# A minibinder along the strand edge of SsrA-binding protein

An asparagine in a loop of bacterial SsrA-binding protein marked one end of the binding site, offering a partner both backbone hydrogen bonds and a surface to rest against. Nearby lay a hydrophobic strand and a positively charged helix. All structures here were computed, and every effect on binding is a prediction from them, not a measurement.

Target sequence: MAEKSTRTIANNKKARFNYEITDQYEAGLVLVGSEVKSLRDGAVNLKEAYCKIAQNGELFVYQMSISQYPFSFHSNHDPLRPRKLLLNKKEIRKISDMMNIKGCSLIPLSLYIKGNRIKMKVGVGRGKKLYDKRQTMKERDAKLEVNRMNKQKDYSD

Starting minibinder, 65 residues: MSEEEKRAVEYLKNGIKKTPEEMDELNILEIVYKMKDGKIVTAYYFVNSDEYILVTEDGIEILSQ

Predicted starting complex, target first:
Amino acid sequence: MAEKSTRTIANNKKARFNYEITDQYEAGLVLVGSEVKSLRDGAVNLKEAYCKIAQNGELFVYQMSISQYPFSFHSNHDPLRPRKLLLNKKEIRKISDMMNIKGCSLIPLSLYIKGNRIKMKVGVGRGKKLYDKRQTMKERDAKLEVNRMNKQKDYSD
Amino acid sequence: MSEEEKRAVEYLKNGIKKTPEEMDELNILEIVYKMKDGKIVTAYYFVNSDEYILVTEDGIEILSQ
């Protein structure tokens, strides 16, 4: 029998650029309305999405945009509504402990179909932006110095 | 719905679960669905027929659209 395939719906391409991911979890997703139709068509954006454990101990994804389905005249959804993620309590507790320690973020990495169910890969990681920002500024500053030197050569006459 | 899809509904109605392979052959997605009243149920989305079948504690409901 062929192994169960995974069909990707969306990847958060910037997540691994912006964060160093140390742990990953596979979560279920609670849907409403015609969201499954939009997800089937790939009408989802993870770019600005993040996850949090709410005060009630439940895990949610925020700022995950699922476009409204144009032919759904009875019940359409808020594209940016918070959506409940399904993990067992042991996994939620482990994530909660990691979030308490320091500076860790919970980021949706990808959304996919596995075993005829919709799943999300959620990563625990730390931001890289300060390091990357410093590197980019150093490169820009070096480029500016070269331009300044070239201008001085022009004026040395 | 096709006759195979109608037969799948009858199996679900009687509590007989199909394997993921059988569901994939019929293009059926099993989803966790939140109803308007806040109740969370298992739904089966029949992609080819664009139909939803809801499974609740009291039985199976078909979404009318």

The binder's first strand ran from that asparagine, target N116, to target L31, making backbone hydrogen bonds with both. Binder Y45, V47, D50 and Y52 faced the target helix carrying V36, K37 and R40. Each step mutated the current lead, the best design so far, and was compared with it.

## The ends of the first strand

Step 1, I28->H, made the design far less likely to bind, by the model. Binder I28 had formed a hydrogen bond to target N116 through its backbone, and the variant could not be placed reliably. Histidine has the same backbone, so the isoleucine side chain may have mattered for holding the strand in shape.

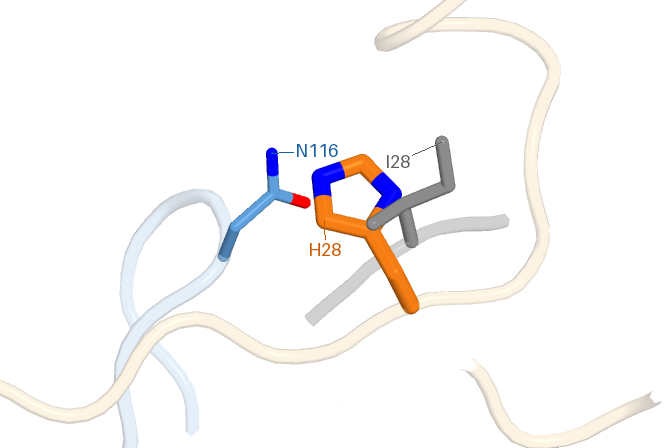
I28->H beside target N116, with the old side chain in gray, the new one in orange and the target in blue. In every panel, a dashed line is a polar contact in that particular model; the text goes by what most predictions agree on, which may be fewer bonds.

In step 2, K34->V lowered the predicted likelihood of binding. Binder K34 had paired its backbone with target L31 and rested against target V32. Valine met target V30 instead. Binder Y33 also lost its hydrogen bond to target G33, while binder Y52 gained contact there. Weaker pairing at the strand's end was a plausible cause, and lysine stayed.

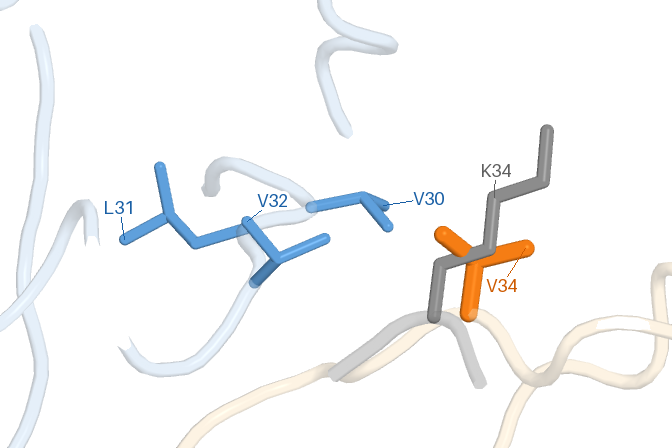
K34->V with target V30, L31 and V32.

## The second helix and the contacts around it

Step 3 introduced M23->L, and the model judged binding far less likely. M23, in the binder's second helix, had only grazed target N116, and the leucine variant had no dependable placement. So light a contact did not explain so large a loss.

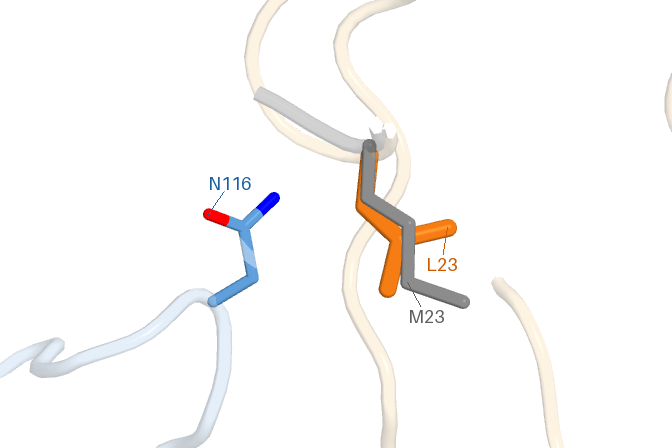
M23->L near target N116, with the variant laid onto the earlier design's pose.

With M23->Q in step 4, the design was about as likely to bind as before, by the model. Glutamine brushed target N116 much as methionine had. Both are long and flexible, which suggested that shape mattered more here than hydrophobicity. The current lead kept methionine.

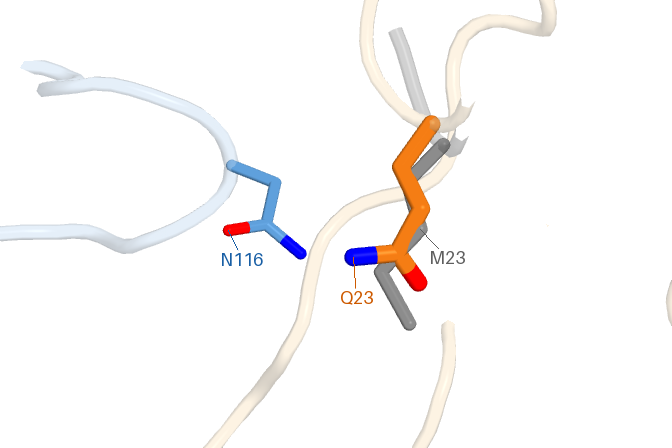
M23->Q near target N116.

Step 5 paired L29->I with K34->I and came out less likely to bind in the model. Binder L29 had lain against target I113 and N116, and binder K34 against target L31 and V32. The variant's position was too uncertain to read new contacts. Isoleucine branches next to the backbone and may have fitted poorly at either site.

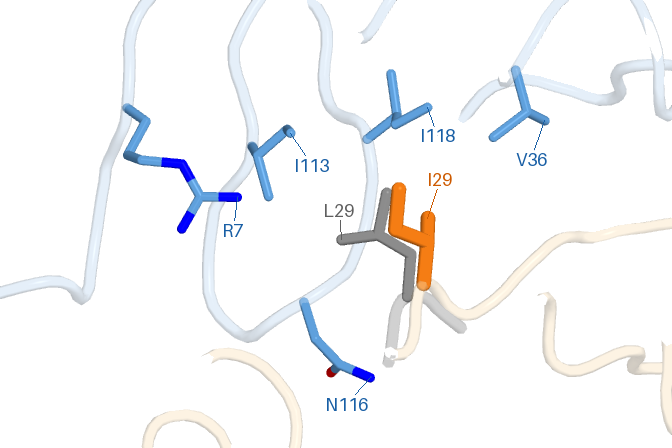
L29->I with target R7, V36, I113, N116 and I118.

After M23->N in step 6, predicted binding was far less likely. The faint contact with target N116 gave way to an unreliable complex. Asparagine and leucine are both shorter than methionine and branch earlier than glutamine, so the series pointed to a need for a long, slender side chain, perhaps for the binder's own fold.

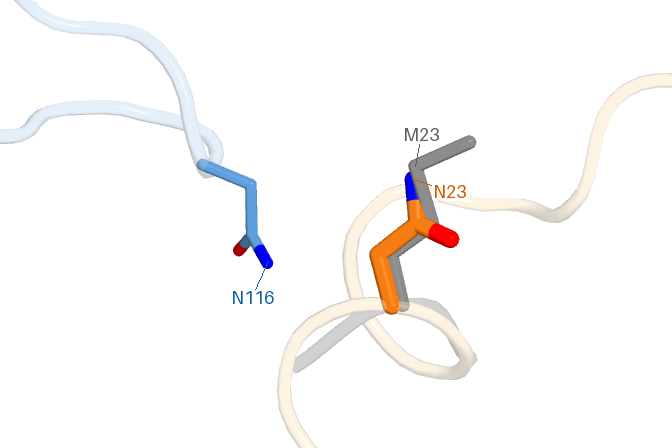
M23->N near target N116, overlaid on the earlier design's pose.

Step 7 combined E21->M and D50->E, leaving the design far less likely to bind, by the model. Binder E21, in the second helix, had no stable target contact, whereas D50, in the third strand, had a salt bridge to target K37. No trustworthy arrangement emerged, and the loss could not be assigned to either mutation.

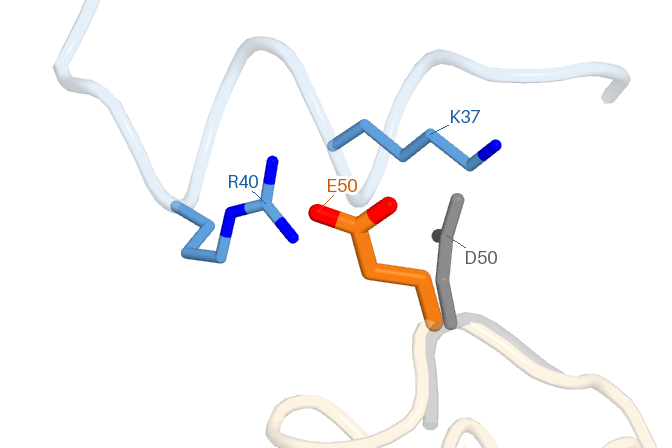
D50->E with target K37 and R40, overlaid on the earlier design's pose.

P20->N and E21->W, in step 8, sharply reduced the modelled likelihood of binding. Binder P20 had only skimmed target G115 and N116, and the variant found no clear position. Removing a rigid proline or adding a bulky tryptophan could have disturbed the second helix.

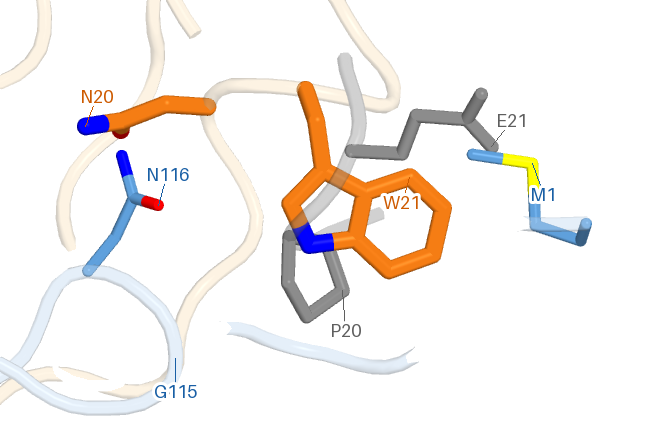
P20->N and E21->W with target M1, G115 and N116, overlaid on the earlier design's pose.

Step 9 tested E21->V alone, and the model rated it far less likely to bind. The complex became uncertain even though binder E21 had no lasting target contact to lose. Methionine, tryptophan and valine had all replaced a charge with a hydrophobic group, so the glutamate may have supported the helix or kept that face toward solvent. The starting design remained the current lead.

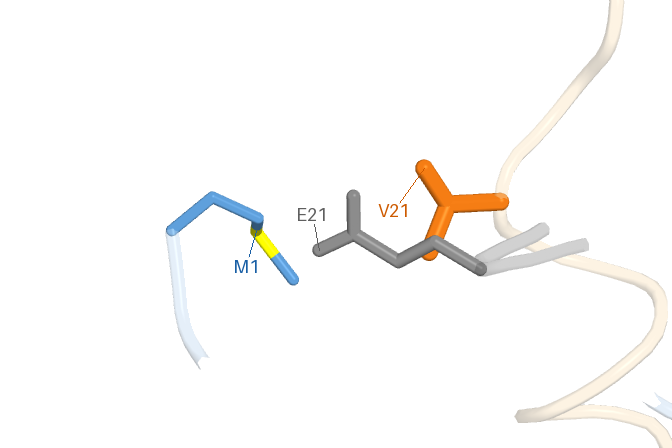
E21->V with target M1, overlaid on the earlier design's pose.

## The face of the binder's sheet

In step 10, Y52->F made the design more likely to bind, by the model, and it became the current lead. This third-strand ring kept its contacts with target V36 and K37 and added G33. Without the hydroxyl, it may have sat more comfortably against the helix.

There were costs. Binder Y33 lost its hydrogen bond to target G33, binder Y33 and K34 both left target V32, and binder K34 now lay near the like charge of target R81.

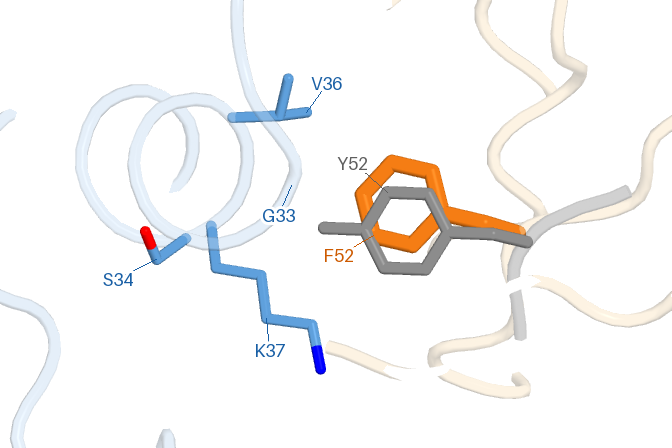
Y52->F with target G33, S34, V36 and K37.

Step 11, V32->P, left predicted binding less likely and was dropped. Like valine, proline touched target V30 and L86 and made a backbone hydrogen bond with target L31, presumably through its carbonyl. Binder I31 traded target I118 for L31, while binder D24 reached target G115 and binder Y33 regained target V32. The shift away from I118 may have outweighed those gains.

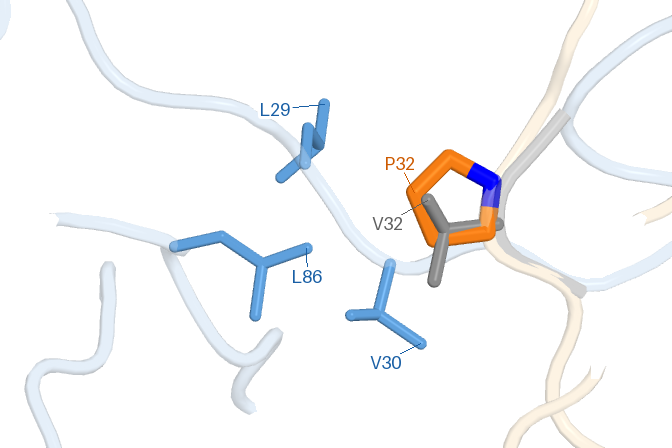
Binder V32->P with target L29, V30 and L86.

The model found L29->F, in step 12, less likely to bind. Phenylalanine retained leucine's contacts with target I113 and N116 and extended to R40. Binder Y45 now leaned on target R40 without a hydrogen bond, and binder I31 lost target I118. Although binder K17 moved away from the like-charged target R117, the larger ring seemed to unsettle its neighbours. Leucine stayed.

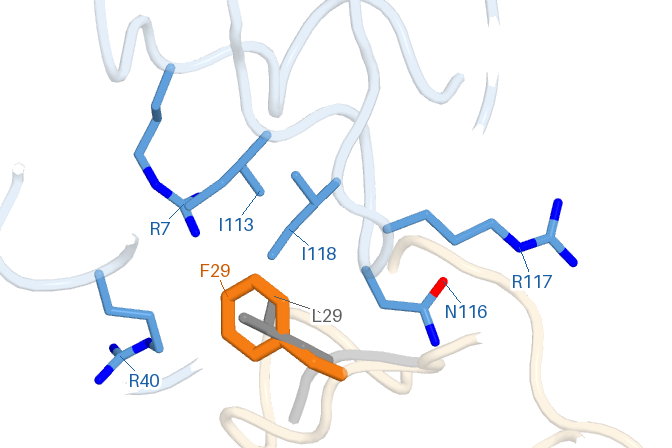
L29->F with target R7, R40, I113, N116, R117 and I118.

Step 13 brought K18->L and K34->L, which raised the predicted likelihood of binding, and both were carried forward. Binder position 18, in a loop, had no persistent target contact before or after. Binder L34 preserved the backbone bond to target L31, covered target V30 and V32, and removed the charge near target R81.

Binder D24 also exchanged a salt bridge with target R7 for a hydrogen bond to N116, and binder K17 drew away from target R117. Position 34 offered the clearer explanation, though it was not tested alone.

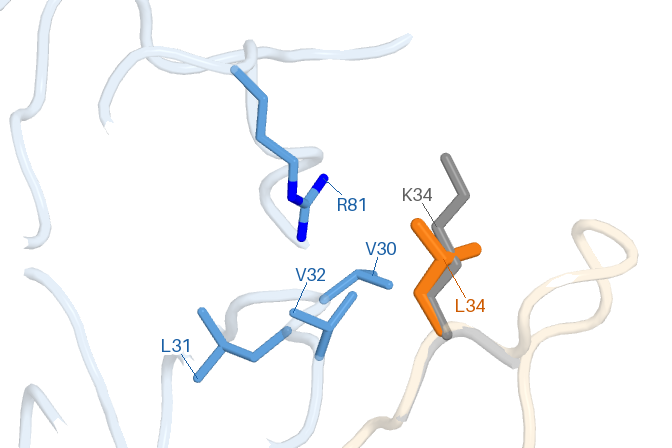
K34->L with target V30, L31, V32 and R81.

With L29->Y and I40->S in step 14, binding became less likely, by the model. Tyrosine added target R40 to leucine's contacts, as phenylalanine had. Binder I40, in the second strand, had covered target V30, which serine scarcely reached. Binder Y45 shifted from target V36 toward R40, binder I31 lost target I118, and binder D24 lost its bond to target N116. Crowding, lost hydrophobic cover or both could have been responsible.

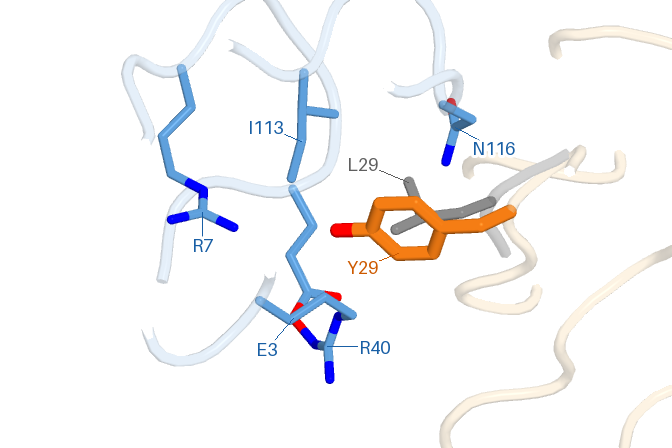
L29->Y with target E3, R7, R40, I113 and N116.

Step 15, L34->V with K36->N, was predicted less likely to bind than the current lead. Valine held target V30 and the backbone bond to L31 but lost target V32, a contact also lost in step 2. In the adjoining binder loop, N36 gave up lysine's faint touch on target S75. The result suggested that valine was too short, although the loop mutation may have contributed.

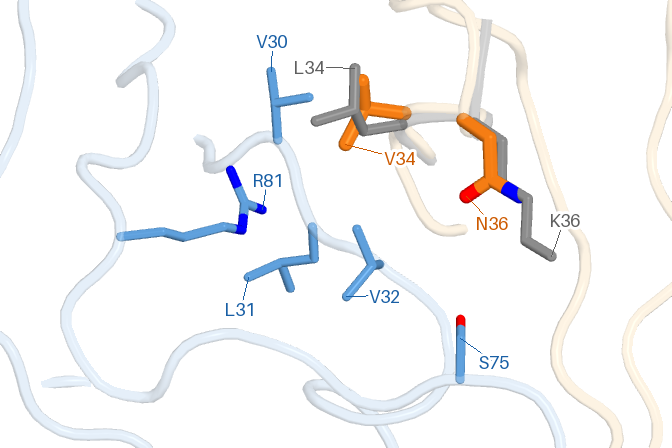
L34->V and K36->N with target V30, L31, V32, S75 and R81.

## The target helix and the neighbouring binder strand

Y33->Q and Y45->W, in step 16, made binding far less likely in the model. Binder Y33 had rested on target G33, whereas glutamine only skimmed target V30 through G33. Binder Y45 had touched target V36 and hydrogen-bonded to R40, while tryptophan spread over V36, K37 and R40.

Binder N27 gained a hydrogen bond to target R40, but binder D50 lost its salt bridge there. Binder F52 and I31 lost target V36 and I118, respectively. Either ring change may have disrupted the fit, and neither was kept.

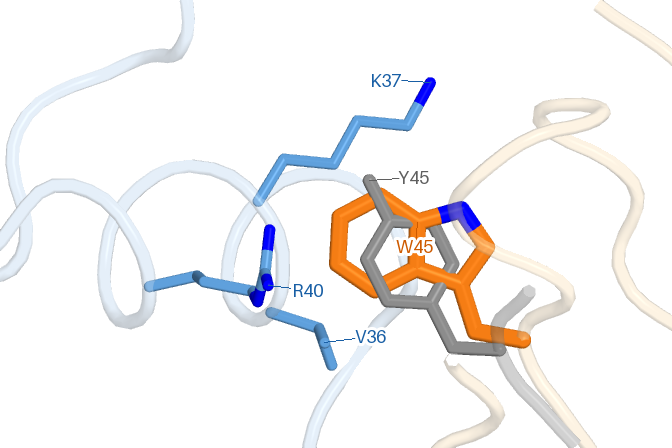
Y45->W with target V36, K37 and R40.

Step 17 repeated V32->P on the newer lead, and the predicted likelihood of binding was essentially unchanged. Proline again matched valine's contacts with target V30, L31 and L86, while binder I31 gained target L31 and binder Y33 gained target V32. This time the contact with target I118 was not lost, which may explain the difference from step 11. Valine was retained.

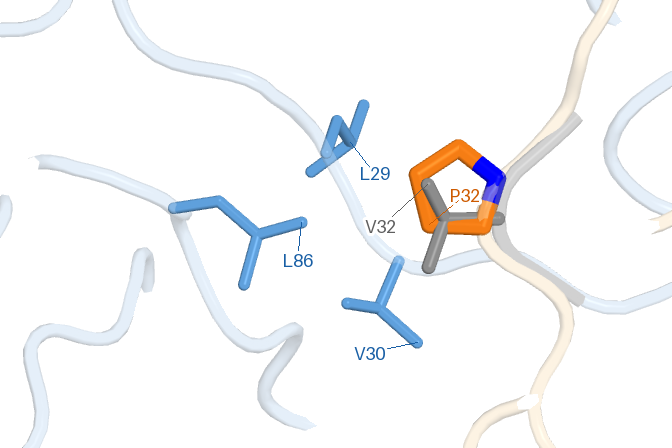
Binder V32->P with target L29, V30 and L86.

In step 18, I28->S left the design far less likely to bind, by the model. Binder I28 had still made its backbone bond to target N116, and the serine variant could not be positioned with confidence. Together with histidine, this suggested that a hydrophobic, strand-favoring side chain supported that backbone.

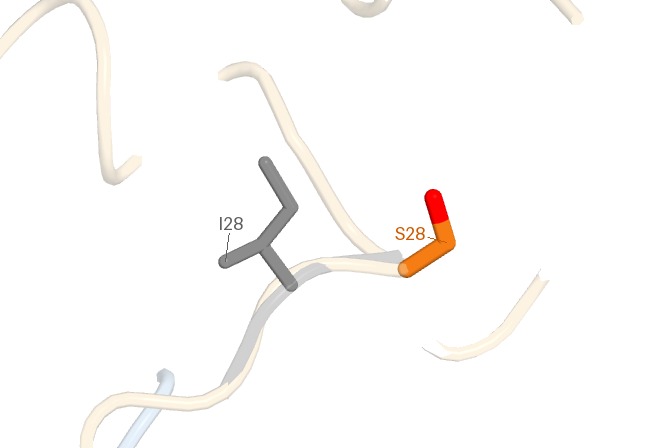
I28->S, with no target residue close enough to be drawn.

Step 19 joined E22->I with D50->E, and the model rated the design more likely to bind, so both were kept. Binder position 22, in the second helix, made no regular target contact in either form. Binder D50 had formed salt bridges with target K37 and R40, whereas E50 merely brushed K37.

Binder L29 gained target R40 and binder Y33 gained target V32. Binder Y45 exchanged its hydrogen bond to target R40 for packing, and binder F52 lost target K37. These contacts did not clearly explain the gain. Since D50->E was compatible with improvement here, E21->M became the likelier cause of the loss in step 7, though the backgrounds differed.

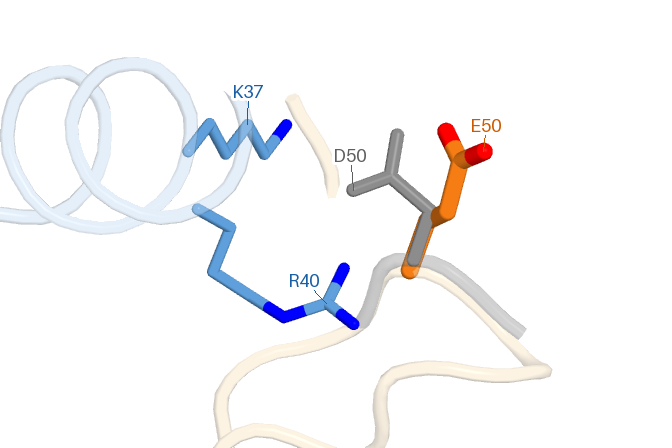
D50->E with target K37 and R40.

## The whole interface

The best design came from step 19 and carried K18->L, E22->I, K34->L, D50->E and Y52->F. By the model, it was far more likely to bind than the start, and its interface was predicted with confidence.

Final sequence: MSEEEKRAVEYLKNGIKLTPEIMDELNILEIVYLMKDGKIVTAYYFVNSEEFILVTEDGIEILSQ

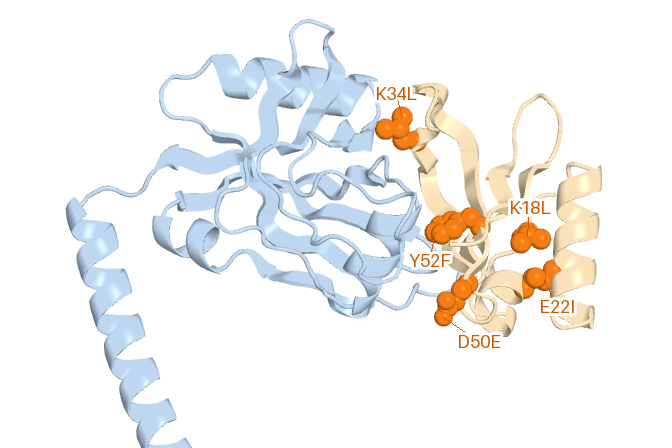
The final complex, with the target in pale blue, the binder in pale orange and side chains that differ from the start as orange spheres.

The predictions favored a binder strand anchored by backbone hydrogen bonds, from positions 28 and 30 to target N116 and from 32 and 34 to target L31. Binder E30 added a salt bridge to target R117. Most other side chains along it were aliphatic: isoleucine at 28, leucine at 29, isoleucine at 31 against target V36 and I118, valine at 32 against target V30 and L86, and leucine at 34 reaching target V32. Binder I40 also covered target V30.

Against the target helix, the predictions favored aromatic rings, with tyrosine at binder 33 and 45 and phenylalanine at 52, while salt bridges from position 50 appeared dispensable. In the binder's second helix, they favored glutamate at 21 and a long, flexible residue at 23, despite little target contact.

They disfavored histidine or serine at binder 28, aromatic rings at 29, valine at 34, hydrophobic residues at 21, and leucine or asparagine at 23. Proline at 32 brought no benefit, and every variant that pulled binder I31 away from target I118 was predicted less likely to bind.